The target is a DUF7344 domain-containing protein from Haladaptatus, possibly a single domain of it.

Target sequence: MLPFEFRDSPDSSNLDSVFETFSDDQRRQLLCHLSESSDGTATVDELRDVLDGDSRRTETRLRHVHLPHLESLSLVEYDERSETVRYRETPLLEELLDCCFEHRTPQA

Starting minibinder sequence: NFPPGATRSVRRMIRLARALSPHHLRKFAAVLLSMQRDERRRLARARRARDRAGTRLHQSNVRGVEMALAEARRLLAQ

Predicted starting complex, target first:
Amino acid sequence: MLPFEFRDSPDSSNLDSVFETFSDDQRRQLLCHLSESSDGTATVDELRDVLDGDSRRTETRLRHVHLPHLESLSLVEYDERSETVRYRETPLLEELLDCCFEHRTPQA
Amino acid sequence: NFPPGATRSVRRMIRLARALSPHHLRKFAAVLLSMQRDERRRLARARRARDRAGTRLHQSNVRGVEMALAEARRLLAQ
């Protein structure tokens, strides 16, 4: 028997957006790298170096696709002057990032 | 509760999978598949570079994602 309360909701749309963010390989690389940084930050140059591929295509996607996407969802803060990106913690994002950081050994 | 040998991260993946609706679980399974492919590529890269620490890390990550993916598929088959 299926509960009828599983209708579409604004919260369901937000979850879809986070999962869509994590379905792109480059965005996962970016977010995983940011979360591994000691203060949750990285420069655009560092992020470009993290991504596979060193083409102008990679830089264009980072600057015009990935960062706007992440910023529009409030998953990161981007300071254009310093070209610094800061990760913004959210509950679901933390759950997914914990999955990406299996190699990190949290205090027991 | 959890597969034998499941690490903390794998237990978190499985716990999340169990809390999701079928709709979102399908999206999460797609994420897990993408993560598995990415970790396998990183594993191959670490091996070519003779990076022992990286190799151990990515082997562990591949195994962990495989456990979570198996659970997600089991749940979707119900």
């Amino acid at each position: 028997m299926l509960p009828f309360e599983f209708r579409d909701s604004p919260d369901s749309s937000n979850l879809d957006s986070v999962f869509e963010t994590f379905s792109d390989d480059q965005r996962r690389q970016l977010l995983c790298h940011l979360s591994e940084s000691s203060d949750g930050t990285a420069t655009v140059d560092e992020l470009r170096d993290v991504l596979d591929g060193d083409s102008r295509r990679t830089e264009t996607r980072l600057r015009h696709v990935h960062l706007p996407h992440l910023e529009s969802l409030s998953l990161v803060e981007y300071d254009e002057r310093s070209e610094t990106v800061r990760y913004r913690e959210t509950p679901l994002l933390e759950e997914l990032l914990d999955c990406c950081f299996e190699h990190r050994t949290p205090q027991a | 509760n959890f597969p034998p040998g499941a690490t903390r991260s794998v237990r978190r993946m499985i716990r999340l999978a169990r809390a999701l609706s079928p709709h979102h679980l399908r999206k999460f399974a797609a994420v897990l598949l993408s993560m598995q492919r990415d970790e396998r590529r990183r594993l191959a890269r670490a091996r070519r570079a003779r990076d022992r620490a990286g190799t151990r890390l990515h082997q562990s990550n591949v195994r962990g994602v495989e456990m979570a993916l198996a659970e997600a598929r089991r749940l979707l088959a119900q």

All structures and outcomes here were computed rather than measured, with each swap judged by how a prediction rated the resulting interface.

## Variant 1: F28Y and L57M

Together, F28Y and L57M made no real difference to the calculation, so the starting design remained the current lead. In binder helix 2, Phe28 had rested against target Phe19 and Leu96, whereas tyrosine kept only Phe19. In helix 3, Met57 settled against target His103, which leucine had only grazed.

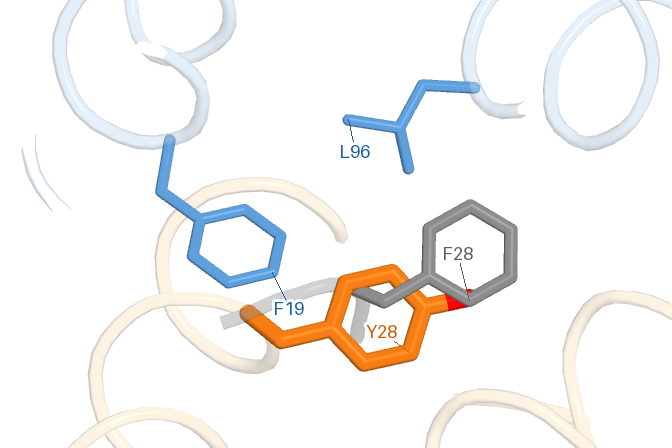
F28Y with target Phe19 and Leu96, showing the old side chain in gray, the new one in orange and target residues in blue. Here and below, any dashes link polar atoms that lie close in one sampled model; some don't hold up in repeat predictions, and the text doesn't count them.

## Variant 2: R12D

R12D was disfavored by the calculation and set aside. Arg12, in binder helix 1, had formed a salt bridge with target Asp98. Aspartate put a second negative charge there, probably turning attraction into repulsion.

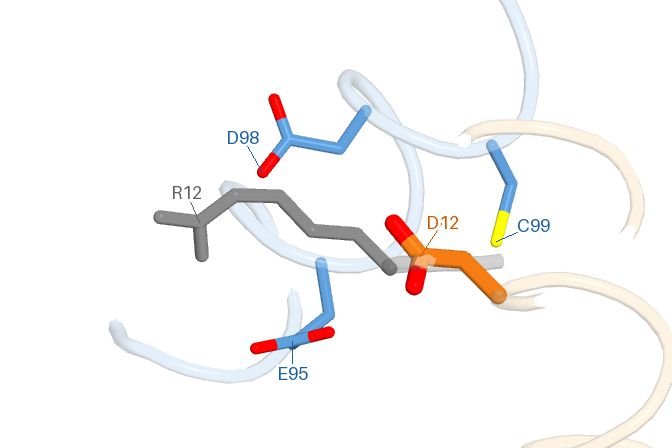
R12D with target Glu95, Asp98 and Cys99.

## Variant 3: M35E and R42Y

The helix 2 swaps M35E and R42Y were disfavored as a pair and dropped. Binder Met35 had lain against target Arg28 and Cys100, while glutamate kept only Cys100. Tyr42 gained hydrogen bonds to target Asp25 and Gln29, and the binder shifted. Replacing a nonpolar contact with a charge may have been costly, but neither swap was tested alone.

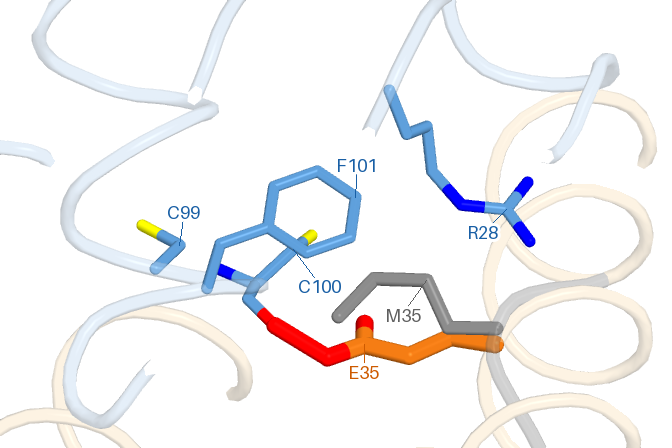
M35E with target Arg28, Cys99, Cys100 and Phe101.

## Variant 4: L20M

L20M came out level with the current lead and was not kept. Leu20, in the loop between the binder's first two helices, had touched target Phe19. Methionine held that contact and also reached target Phe6, while binder His24 lost its hydrogen bond to target Asp16. A flexible nonpolar chain seemed an acceptable neighbor for these aromatic rings.

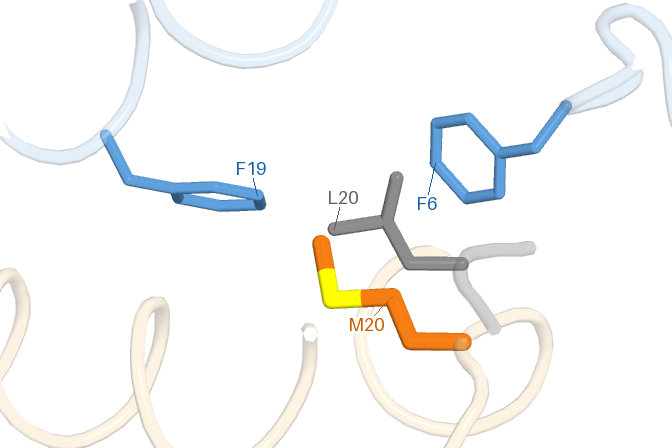
L20M with target Phe6 and Phe19.

## Variant 5: L20I and M35E

Combining L20I with M35E was strongly disfavored, and the current lead stood. Binder Leu20 had met target Phe19, and Met35 had met target Arg28 and Cys100, but the variant could not be placed reliably. Disturbing two nonpolar contacts at once may explain this, though the share of each swap is unknown.

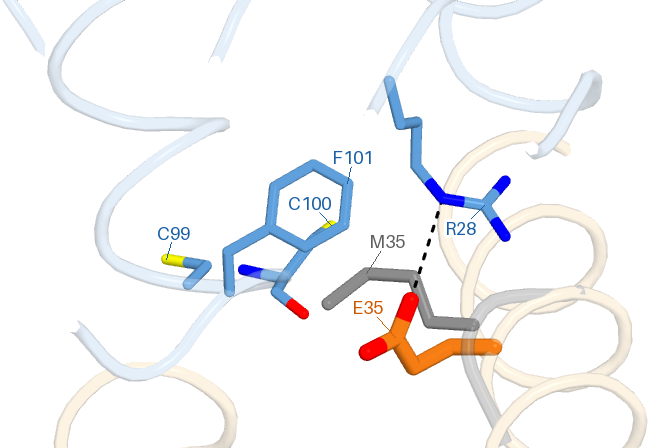
M35E with target Arg28 and Cys99 through Phe101.

## Variant 6: V31H

V31H was heavily disfavored by the calculation and discarded. Val31, in binder helix 2, had nestled among target Phe19, Phe22 and Ser23. With histidine, no dependable arrangement of the complex emerged. A larger, more polar side chain probably fitted poorly against the two phenylalanines.

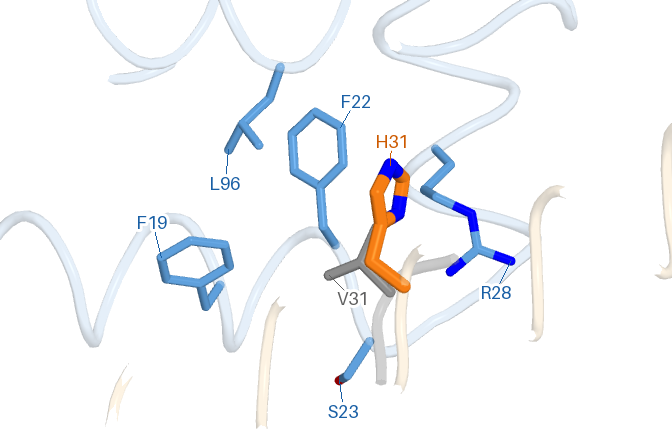
V31H with target Phe19, Phe22, Ser23, Arg28 and Leu96.

## Variant 7: S9R and F28Y

S9R with F28Y was favored, and this variant became the current lead. In binder helix 1, Ser9 had only skimmed the target, whereas the longer arginine lay along target Cys99, Cys100 and Phe101. Binder Tyr28 kept phenylalanine's contacts with target Phe19 and Leu96. The added reach is a plausible explanation, but the gain belongs to the pair.

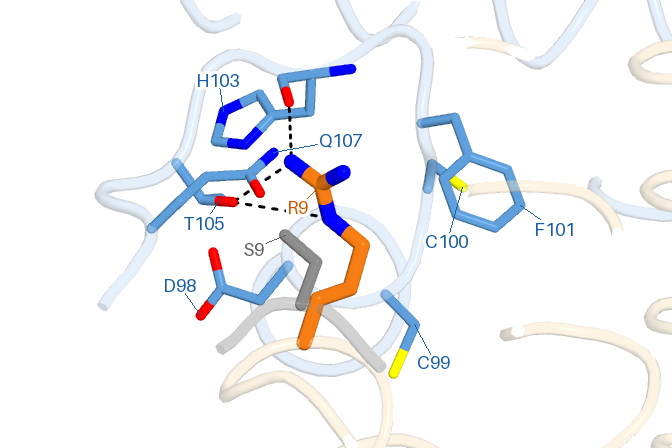
S9R with target Asp98, Cys99, Cys100, Phe101 and nearby residues.

## Variant 8: V31R and R45M

V31R and R45M, both in helix 2, were strongly disfavored together and not retained. Binder Val31 had touched target Phe19 and Phe22, and Arg45 had formed a salt bridge with target Asp52. The variant's placement was uncertain. A bulky charge at the aromatic patch, the loss of that bridge, or both could be responsible.

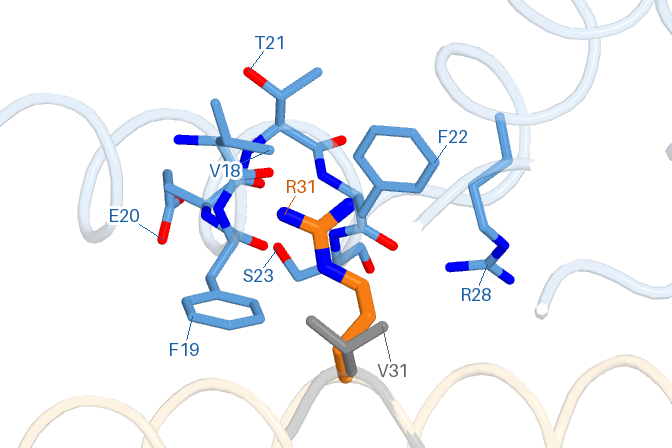
V31R, with the variant laid onto the earlier design's pose, near target residues including Phe19, Phe22, Ser23 and Arg28.

## Variant 9: A29K

A29K was favored by the calculation and joined S9R and F28Y in the current lead. Neither alanine nor lysine made a lasting contact with the target from this helix 2 position, so the contacts do not explain the gain.

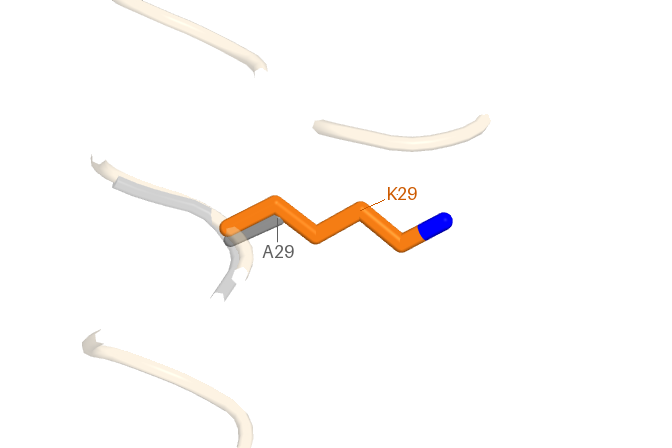
A29K, with no target residue close enough to draw.

## Variant 10: P22R

P22R left the prediction essentially unchanged and was not adopted. This position, early in binder helix 2, had no consistent target contact as proline or arginine, which may be why so different a side chain was tolerated.

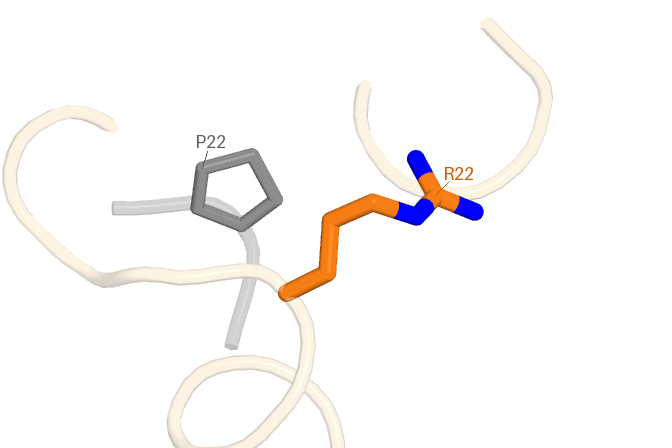
P22R, with no target residue within drawing range.

## Variant 11: L20K

L20K was disfavored by a wide margin and dropped. The binder's loop leucine had rested on target Phe19, but lysine met target Leu15 instead as the binder moved. Binder Arg9 also lost its packing against target Cys99, Cys100 and Phe101. A charge was probably unwelcome on the nonpolar surface around Phe19.

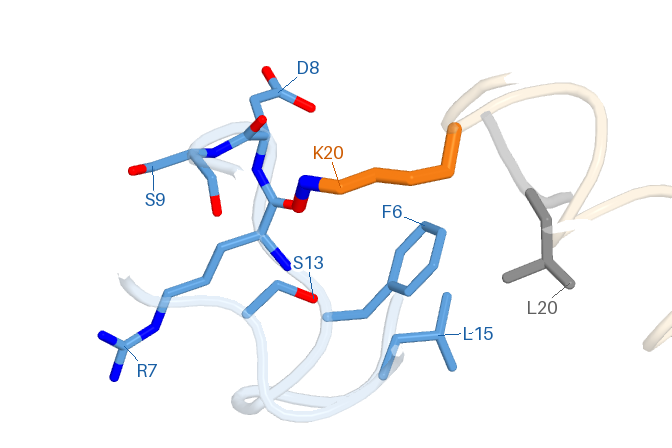
L20K, with the old binder laid onto the new pose, near target Phe6, Arg7, Asp8, Ser9, Ser13 and Leu15.

## Variant 12: V31I

V31I was disfavored, so valine stayed. Isoleucine touched the same target residues, Phe19 and Phe22, and the contacts alone show no clear cause. Since histidine and arginine are also larger than valine, one inference is that this site had little room to spare, even for an extra nonpolar carbon.

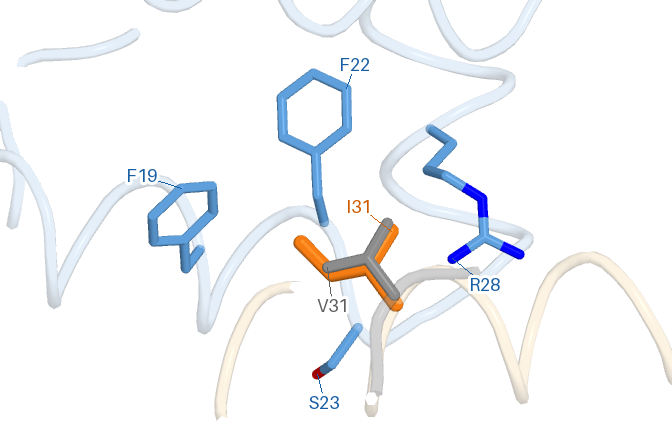
V31I with target Phe19, Phe22, Ser23 and Arg28.

## Variant 13: R37E

R37E was neither favored nor disfavored, leaving the current lead in place. Arg37, in binder helix 2, had merely brushed target Ser23, and glutamate made no lasting contact, suggesting a peripheral position. Elsewhere, binder Arg9 gained a salt bridge to target Glu102 while binder Arg12 lost its bridge to target Asp98.

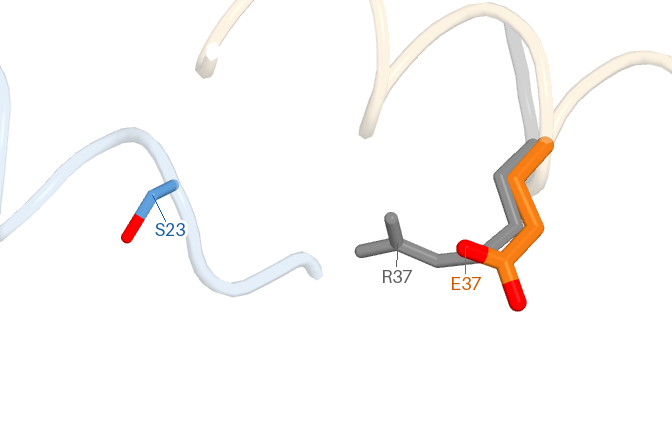
R37E with target Ser23.

## Variant 14: D38A

D38A was favored and carried into the current lead. Asp38, in binder helix 2, had formed a salt bridge with target Arg28 but also sat close to the negative charge of target Asp25. Alanine still touched Asp25, and binder Ser34 gained a backbone hydrogen bond with target Arg28. Relief of repulsion probably outweighed the lost bridge.

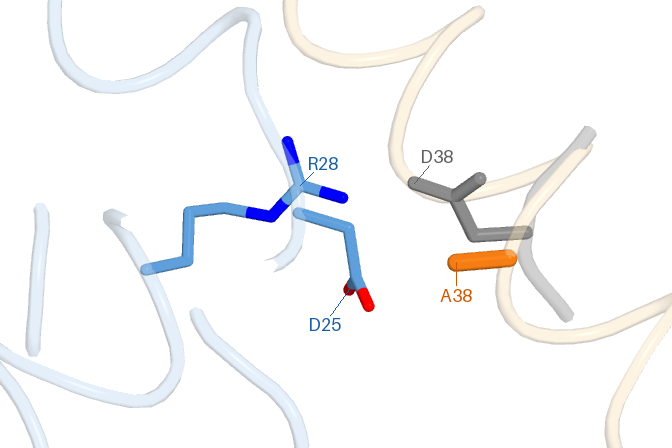
D38A with target Asp25 and Arg28.

## Variant 15: L16F

With L16F, the calculation showed no clear preference, and leucine stayed. Leu16, in binder helix 1, had scarcely reached target Leu96 and Cys99. Phenylalanine pressed against both, plus target Phe19, Leu92 and Glu95. However, binder Met13, Met35 and Glu39 lost contact with target Phe101, which may have offset the ring's broader coverage.

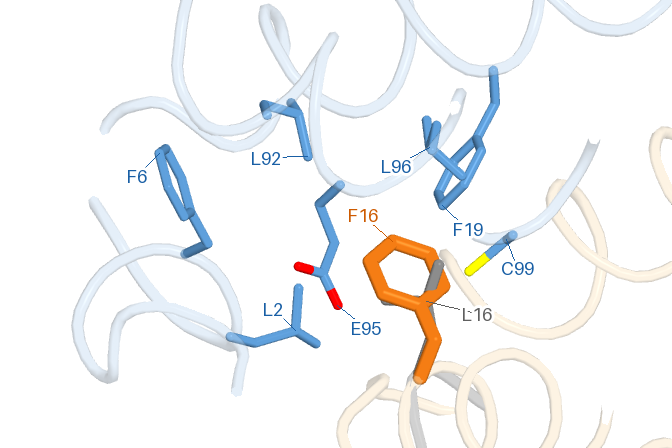
L16F with target Leu2, Phe6, Phe19, Leu92, Glu95, Leu96 and Cys99.

## Variant 16: K27R

K27R ranked alongside the current lead and was not taken forward. Lys27, in binder helix 2, had lain against target Asp16 and Phe19. Arginine kept the Phe19 contact and formed a salt bridge with Asp16. Both offer a long aliphatic stem and a positive tip, so they probably served much the same role.

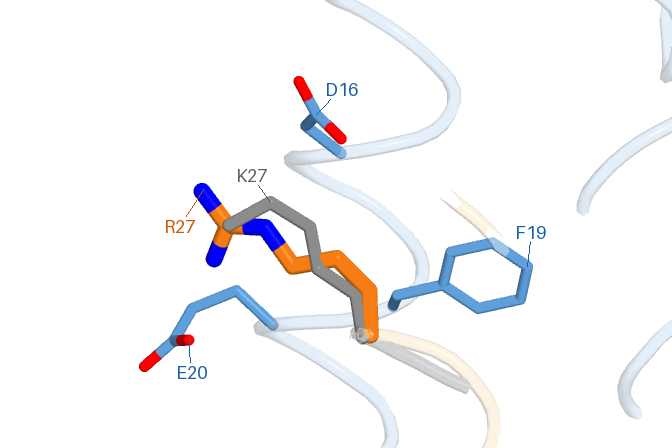
K27R with target Asp16, Phe19 and Glu20.

## Variant 17: K27R and N61Q

Pairing K27R with N61Q was neutral in the calculation, and neither was kept. Binder Arg27 again bridged to target Asp16. In helix 3, Asn61 had rested on target Phe101, whereas glutamine only grazed target Glu102. Binder Met13 and Met35 also left Phe101, perhaps balanced by a new salt bridge from binder Arg9 to Glu102.

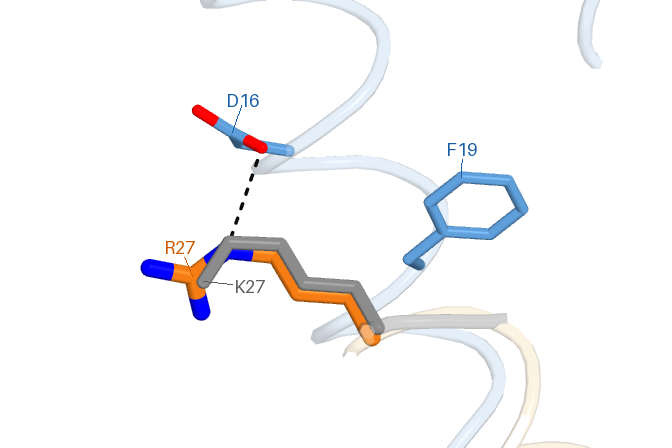
K27R with target Asp16 and Phe19.

## Variant 18: R9V and N61I

R9V plus N61I had little net effect, so the current lead was retained. Binder Arg9 had lined target Cys99 through Phe101 and hydrogen-bonded to the backbone of target Asp98 and Cys100. Valine touched target Glu102 instead, and binder Ile61 lost asparagine's contact with Phe101. New contacts elsewhere, including a hydrogen bond from binder Arg8 to the backbone of target Pro106, may have compensated. Arg9 appeared dispensable in this setting.

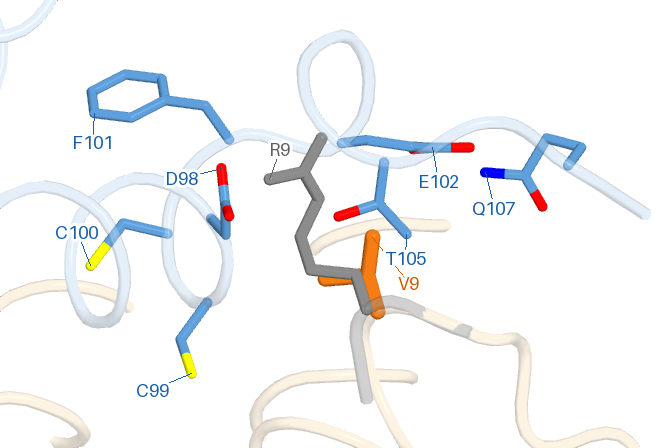
R9V with target Asp98 through Glu102, Thr105 and Gln107.

## Variant 19: S34N and N61S

S34N and N61S together roughly matched the current lead and were not adopted. In binder helix 2, Asn34 preserved serine's hydrogen bonds to target Arg28 and the target Ser23 backbone. It lost the backbone hydrogen bond with Arg28 but added one to the backbone of target Asp25, so either small polar residue seemed workable. Binder Ser61 made no lasting contact, and the packing around target Phe101 thinned again.

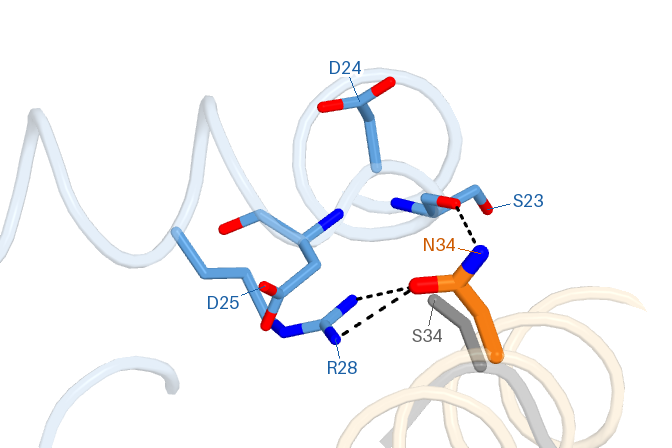
S34N with target Ser23, Asp24, Asp25 and Arg28.

## What the predictions favor

The best design overall was variant 14, which carried S9R, F28Y, A29K and D38A. The calculation favored it strongly over the start and predicted its interface with confidence.

Final sequence: NFPPGATRRVRRMIRLARALSPHHLRKYKAVLLSMQRAERRRLARARRARDRAGTRLHQSNVRGVEMALAEARRLLAQ

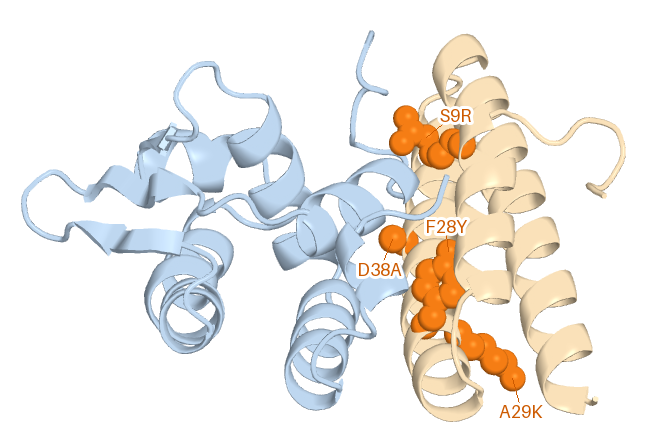
The whole final complex, with the target in pale blue, the binder in pale orange and side chains that differ from the start as orange spheres.

The predictions favor a nonpolar core around target Phe19 and Phe22, supplied by binder Leu20, Tyr28 and Val31, with His24 and Lys27 alongside. Position 31 appears to need compact valine, as every variant with something larger was disfavored. Position 20 accepts leucine or methionine but not lysine, and position 28 appears to take phenylalanine or tyrosine.

Around that core, they favor polar and positive side chains facing the target's acids. Binder His23 and His24 hydrogen-bonded to target Asp16, beside lysine or arginine at position 27. Binder Arg41, Arg42 and Arg45 between them bridged to target Asp25, Asp52 and Glu102, though none was varied alone. A small hydrogen-bonding residue suits position 34, and alanine suits 38.

Binder Arg9, Met13, Met35, Asn61 and Val65 gathered around target Phe101, but this region could rearrange at little predicted cost, and extra contacts did not guarantee a gain. The predictions argue against aspartate at binder positions 12 and 38, where it faces target acids, and against added bulk at 31 or a positive charge at 20. Glutamate at 35 also warrants caution, although it appeared only in paired swaps.